# Side-chain preferences of a minibinder against a glycosyltransferase

The target is a glycosyltransferase family 2 protein.

Target sequence: MSATKPPLSVFIIAKNEADRIGRTIEAVRSISDDVIVIDSLSTDGTQAVAAARGARVVEHAFEGYGPQKRFGETLCRHDWMLNVDADEVVPEDLAEEIRALFDGGGPGADAYRIRIAEIFPGEGRPHRFAYALAPVRLYRKDKGTYSISPVHDRVDLVPGATVRKLRGTIHHFSVRSLGDQMAKLNRYTDALVDDLAARGETISVFRLVAEFPANFVKAYLGRRHFLRGAYGFMTAMNFAFYRYLRVAKHIEMRRREKALRRDGGARAELAGKSLAGKDGAGNGPA

Starting binder sequence: GIFYDILYFILTAILYPSDDDEADPKDRQDLFKFVALLRNGADDDVVLRQIRRIYRRLVERYEKNGDYDPENAYYILAVLLLVYIFFKRFR

Structure prediction before any mutation:
Amino acid sequence: MSATKPPLSVFIIAKNEADRIGRTIEAVRSISDDVIVIDSLSTDGTQAVAAARGARVVEHAFEGYGPQKRFGETLCRHDWMLNVDADEVVPEDLAEEIRALFDGGGPGADAYRIRIAEIFPGEGRPHRFAYALAPVRLYRKDKGTYSISPVHDRVDLVPGATVRKLRGTIHHFSVRSLGDQMAKLNRYTDALVDDLAARGETISVFRLVAEFPANFVKAYLGRRHFLRGAYGFMTAMNFAFYRYLRVAKHIEMRRREKALRRDGGARAELAGKSLAGKDGAGNGPA
Amino acid sequence: GIFYDILYFILTAILYPSDDDEADPKDRQDLFKFVALLRNGADDDVVLRQIRRIYRRLVERYEKNGDYDPENAYYILAVLLLVYIFFKRFR
């Protein structure tokens, strides 16, 4: 009992998603005969899992989220495109809604916003009033394309394009376990500190004190995790902690850099004094 | 003093929950004005107009950015109205 597949391409960017991408692909097989996975050179077997599920796999070096998604658009065979992330699942009610758009003369708008909401471990579906975004994810090839921004990847529509919002929700399975989440956040904070150091940014001591409570309020109240039971509280705590840890690691890194410059300057000063009559031998920081 | 600074801090965190820490300066200014109107005991119609301004601007920004979700907008409106109702009862 399957409905006719609409003339719709689905493209998915992925890196090291072997454990999640299979479910993502299976969920869209009922709405597309053209599922493309753009693999960012995975090392965990993502390519094989995707191919075994009937996706067309194309490897492409990662140059940012926008550029990667734009490359995916070029591979789509149909005029209509749906973009999902490798850990996002189209539930059956949304799949039915998407199929229904193509009844008759096809979709009535040029692009569609689709609500995307996290499903926490142990939940069957997201809370209706939990925080969610509703970006454009379903659009015509001639009416929109992803921005080239490596940071702010969004679909930019041509002037005058019509936009509607679907009723269904994409389920975002962003958390494998709390332990995995903490490990990923720890690695992520290292990268963020390196990025801030490259930019030369400074962070006040007052931000160190305020970072945890501000981000806890943001997640628990602003993102409405208080509606999500104990796991909502735990996730809000982890979010606040990772935002705090980023700031703490940045301060730690700055203190190490200051100490190294002072030691290098002191060594150069001592080398200059002890080498009276010698040139710059012994100068040079480690 | 400190009470209204804390209120502004909490409302900023609630109303701008995205991963980006940077809110539009105009949105921060609108929220600061809302808190100032509460602090100074402004007339109900002035406070309600400021609430509508904040709500409309946030909806417009979300629609421009392509990330609008009506449930977010309803939550923001509810938060602003509950804060206003609380201050009206203790005015």

All structures and binding effects described here are computed predictions, not measurements.

## The loop after helix 1

The first step, P17Y, is predicted to reduce affinity. In the loop after binder helix 1, P17 rests against target Y131 and G222, and its backbone hydrogen-bonds to target R223. Tyrosine keeps the Y131 contact and bonds to target R224, but gives up G222 and R223. Despite new contacts at binder positions 67 to 69, the compact, rigid proline appears to fit better, and the starting design remains the baseline.

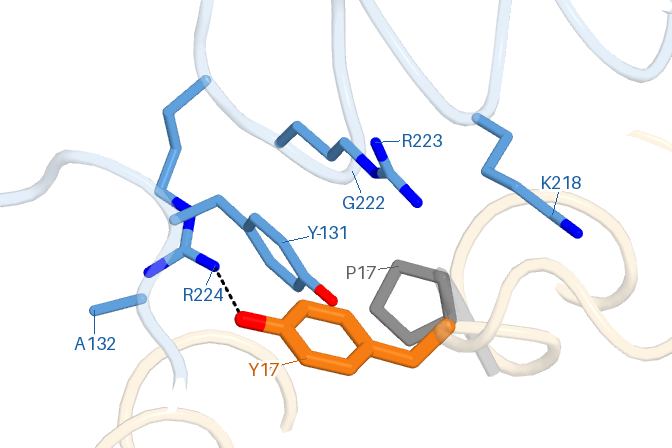
P17Y near target Y131, G222, R223 and R224, with the old side chain gray, the new one orange and target residues blue. Here and below, any dashes link polar atoms that lie close in one sampled model; a bond that most other predictions lack is treated as absent in the text.

The D19N variant is expected to bind the target less well. In the same loop, D19 forms a salt bridge with target R223, whereas the neutral asparagine only grazes target K218, R223 and R243. Binder D21 also loses its salt bridge to target R207. A negative charge plausibly suits this basic patch, and D19 stays.

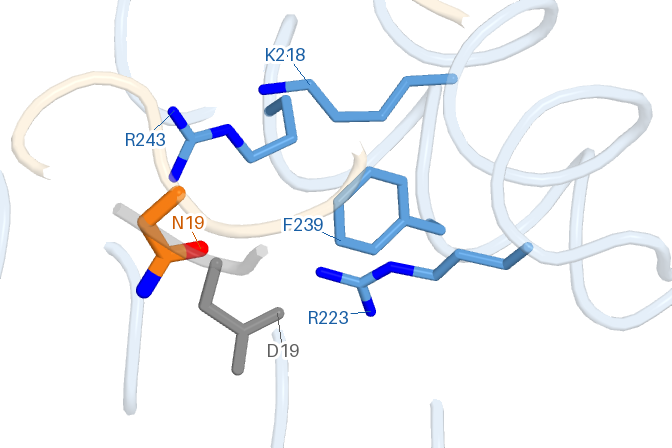
D19N with target K218, R223, F239 and R243.

## Helix 1 and the approach to helix 4

With A13N+D67N+P70E+E71R, predicted binding comes out stronger than for the baseline. On helix 1, N13 retains alanine's contacts with target V217 and K218 and also reaches A214. In the loop before helix 4, N67 turns a glancing contact into packing on target L133 and a backbone-to-backbone hydrogen bond with A134. On helix 4, E70 forms a salt bridge with target K165, against which proline merely packed.

R71 gives up glutamate's salt bridge to target R128, bonding instead to that residue's backbone and lying against target R115 despite their like charges. No single change can be credited, and all four enter the baseline.

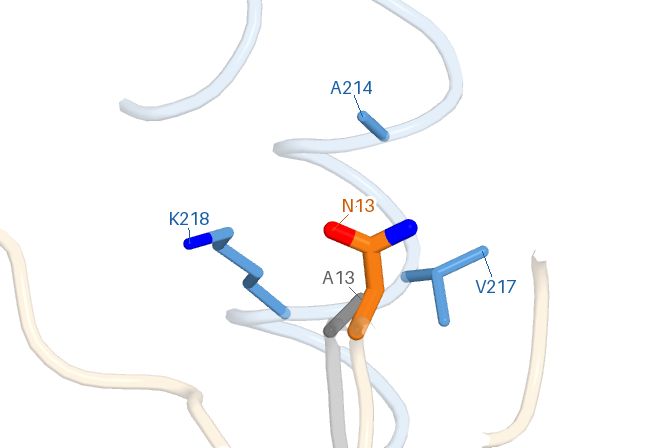
A13N with target A214, V217 and K218.

Here N65D keeps modelled binding roughly steady. Neither residue at this helix 3 position makes a lasting target contact, so the added charge has no direct partner. Binder S18 and D19 gain backbone hydrogen bonds to target K218 and R243 without evident benefit, and N65 is retained.

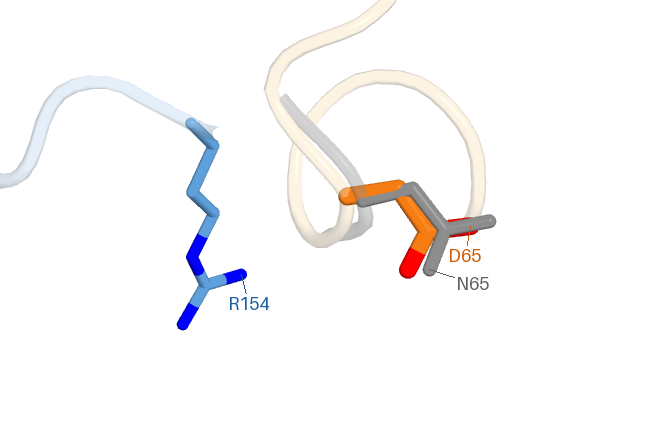
N65D with target R154.

## Outlying loop positions and the start of helix 4

D24T is predicted to enhance affinity. Neither aspartate nor threonine at this loop position touches the target persistently, so the contacts do not explain the gain. T24 joins the baseline.

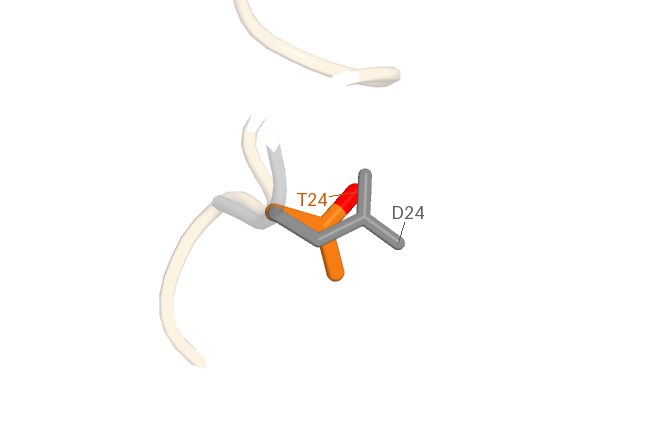
D24T, with no target residue close enough to be drawn.

The N72E variant is expected to bind far more weakly. From helix 4, N72 lies against target Y131 and hydrogen-bonds to both R224 and the backbone of A132. Glutamate replaces all of this with a salt bridge to target R223, in a shifted pose where binder F9 leaves target P213 and A214 for F206. An amide can both donate and accept hydrogen bonds, while a carboxylate only accepts them, which may be why the longer, charged residue fits poorly. N72 stays.

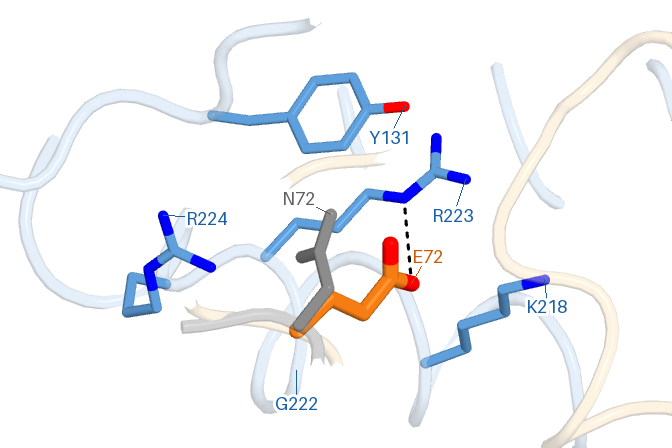
N72E with target Y131, R223 and R224, the old binder laid onto the new pose.

With A23P, computed binding is about equal to that of the baseline. Proline restricts the backbone, but neither residue at this loop position has a stable target contact. The change is not adopted.

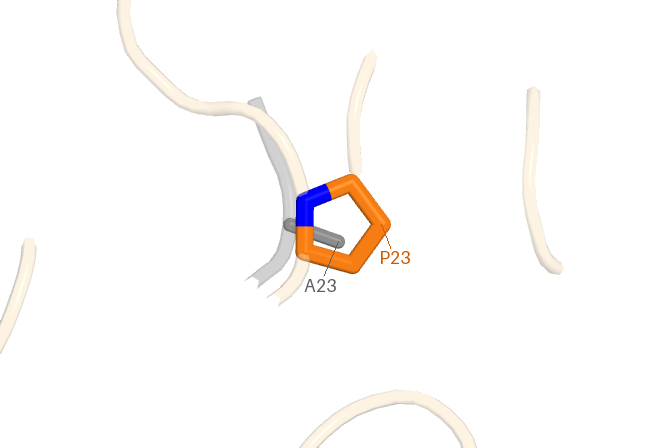
A23P, with no target residue near enough to be shown.

## Helix 1 and its adjoining loop

Here I14V leaves predicted binding essentially unchanged. On helix 1, I14 packs against target L221, and valine preserves that contact while adding G222. Both side chains are branched and nonpolar, so the site seems to tolerate one carbon fewer. The baseline keeps I14.

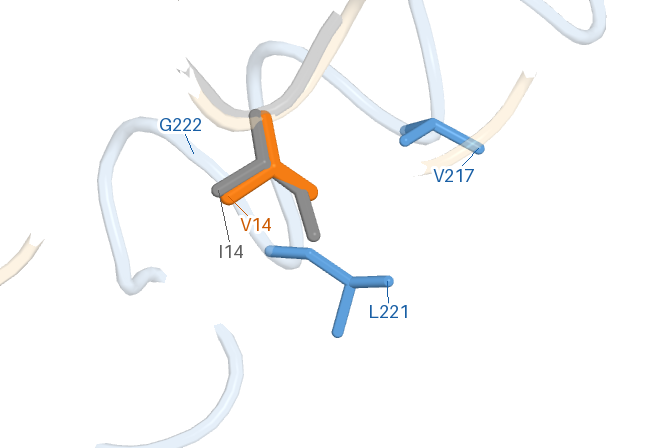
I14V with target V217, L221 and G222.

N13G+I14M+P17E+R71M is modelled as affinity-reducing. G13, lacking a side chain, barely reaches the target helix that N13 lay against, and M14 moves from target L221 to A214 and V217. E17 keeps none of proline's contacts, while M71 exchanges target R115 and R128 for F129 and R224.

The pose shifts, displacing binder F9 and breaking the backbone bond between binder N67 and target A134. The loss at position 17 echoes P17Y, but the four effects cannot be separated. None of the changes is kept.

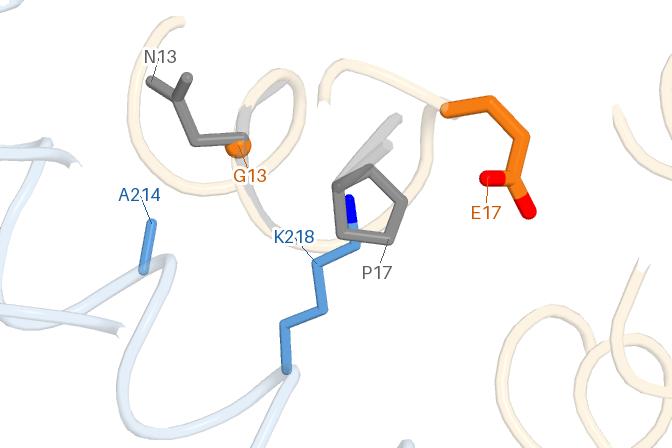
P17E and N13G with target A214 and K218, the old binder laid onto the new pose.

The E22A variant is expected to bind about as well as the baseline. The loop residue E22 only brushes target K218 and R243, and alanine has no regular contact. Binder D19 gains a salt bridge to target K218, so the charge at position 22 appears dispensable. The baseline is unaltered.

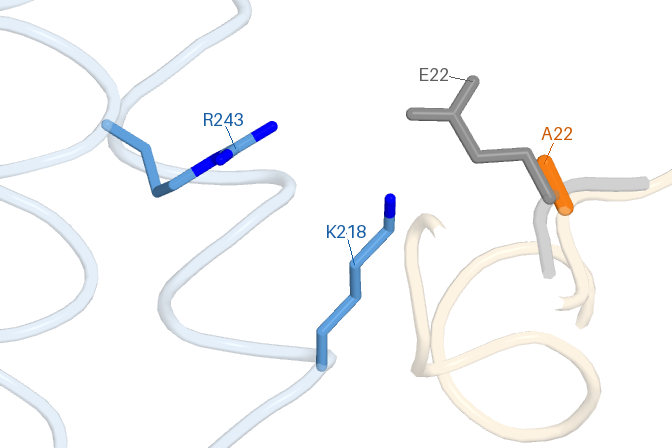
E22A with target K218 and R243.

## Around the junction of helices 3 and 4

With N13A+N67D+E70P+R71E, predicted binding comes out weaker than for the baseline. This step restores four starting residues while leaving T24 in place. A13 no longer reaches target A214, and D67 keeps the backbone bond to target A134 but loses the packing on L133. P70 cannot form the salt bridge to target K165, and E71 finds no consistent partner. Binder Y75 also loses its packing on target L221 and F226. The reversal supports the earlier changes as a group, and they remain.

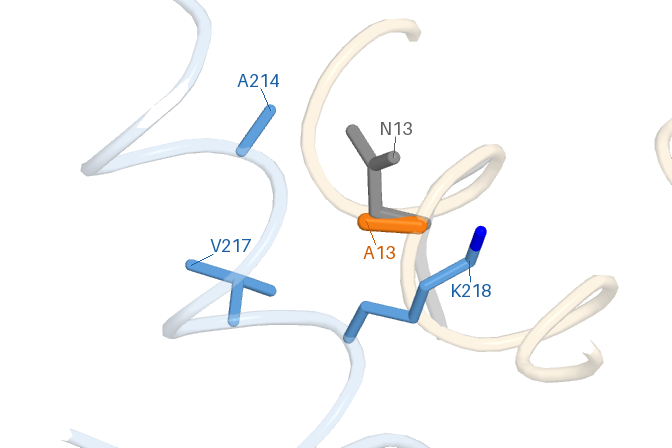
N13A with target A214, V217 and K218.

Here G66D lowers computed binding. In the loop after helix 3, glycine lightly touches target R113, A134 and P135, and aspartate adds only a marginal contact with R154. The contacts offer little explanation, although the loop may need a backbone conformation that glycine adopts more easily. G66 is retained.

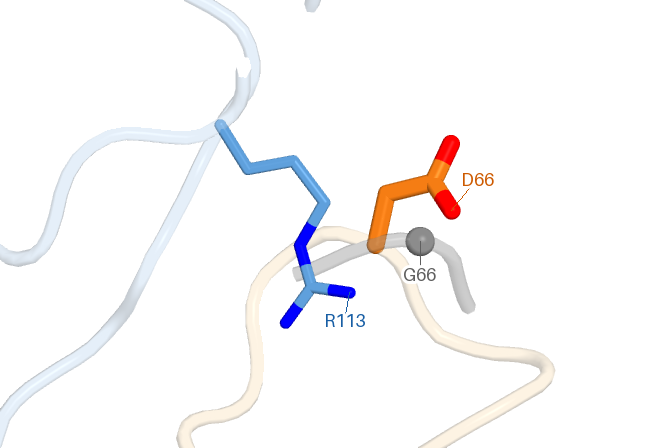
G66D with target R113.

Y16M+N67L+D69S+Y75K is predicted to reduce affinity sharply. The variant cannot be placed on the target with confidence, so only the former contacts can be described. Among the loop residues, Y16 just touches target K218, N67 engages target L133 and A134, and D69 forms salt bridges with target R115 and K165. On helix 4, Y75 packs against target L221, G222, R224 and F226 and hydrogen-bonds to the backbone of L221.

Serine removes an acid from between basic residues, and lysine substitutes a positive charge for an aromatic ring beside target R224. Either could be costly, but neither is tested alone. The set is discarded.

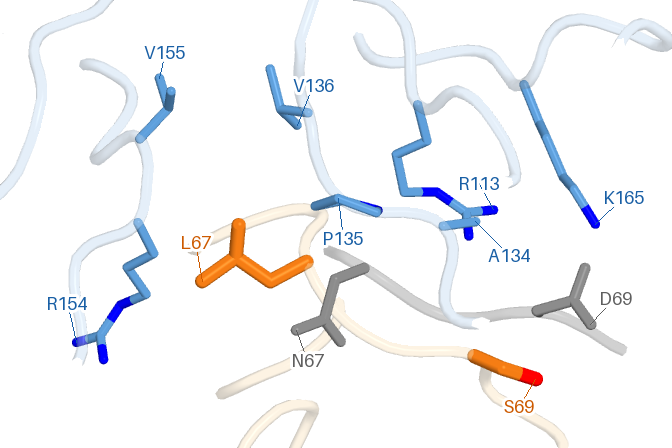
N67L and D69S with target R113, A134, P135 and K165.

## Helix 1 against the target helix

The N13Q+V46E+Y55H+R71I variant is expected to bind less well than the baseline. Q13 touches the same target residues as N13, namely A214, V217 and K218. Positions 46 and 55, on helix 3, have no lasting target contact before or after. I71 packs on target F129 but gives up arginine's contacts with R115 and R128, and binder F9 and P17 lose target P213 and K218, respectively. The cost could arise at position 71 or within the binder's own fold, and the baseline stands.

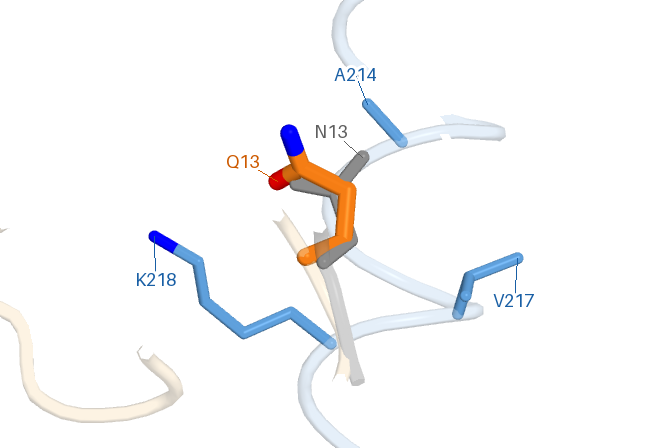
N13Q with target A214, V217 and K218.

With I14D, modelled binding comes out far weaker than for the baseline. Aspartate abandons target L221 and lies against V217 and K218, while binder F9 loses target P213 and binder N13 loses target A214 and V217. Since valine is tolerated, the likely problem is a charge placed where nonpolar packing is needed. I14 stays.

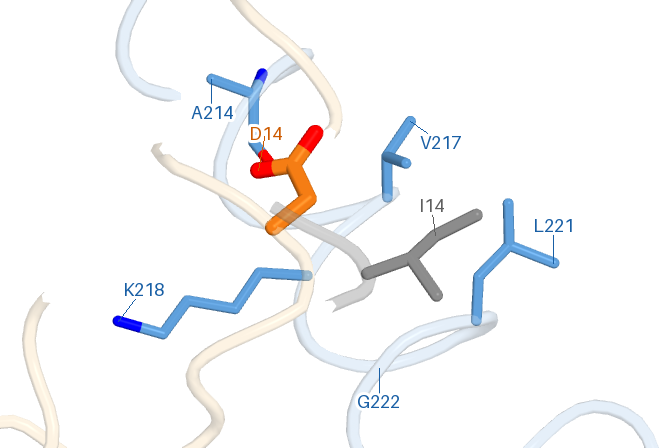
I14D with target V217, K218 and L221.

## What the target asks of a binder

The best design carries A13N+D24T+D67N+P70E+E71R. It is predicted to bind better than the starting design, and its interface is modelled with confidence.

Final binder sequence: GIFYDILYFILTNILYPSDDDEATPKDRQDLFKFVALLRNGADDDVVLRQIRRIYRRLVERYEKNGNYDERNAYYILAVLLLVYIFFKRFR

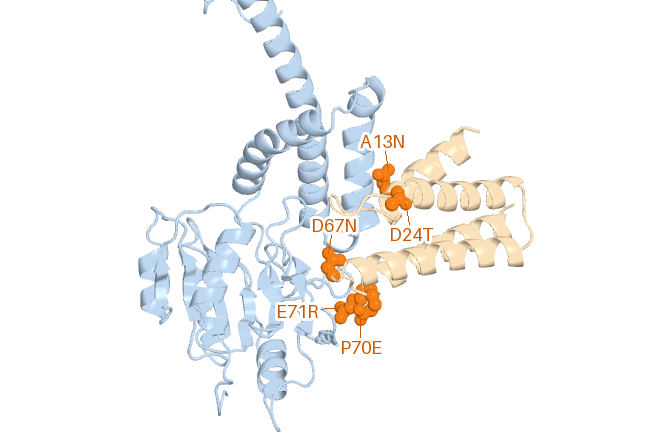
The final complex, with the target pale blue, the binder pale orange and the side chains that differ from the start as orange spheres.

Along the target's helical surface from P213 to F226, the predictions favor close packing by binder F9, N13, I14, P17 and Y75. Position 14 prefers a branched nonpolar residue, isoleucine or valine, and position 17 favors proline over tyrosine. Next to them, position 19 favors an acid, which in the best design pairs with target R243.

At the target's loops and strands, the predictions favor asparagine at binder position 72, bonding to target A132 and R224. Binder N67 and Y68 supply backbone bonds to target A134 and R113, while the acids D69 and E70 pair with target K165, and D69 with R115 as well. N13, N67, E70 and R71 are supported only as a set, and the roles of F9, Y68, D69 and Y75 rest mainly on their modelled contacts. Glycine is preferred to aspartate at 66, and threonine to aspartate at 24, for reasons the contacts leave open. Positions 22, 23 and 65 tolerate the changes tried.

The predictions argue most strongly against an acid at binder position 14 or 72, and against replacing Y16, N67, D69 and Y75 together. Although this target surface is rich in arginine and lysine, negative charge appears to help only where it meets one of them without disturbing the surrounding packing and hydrogen bonds.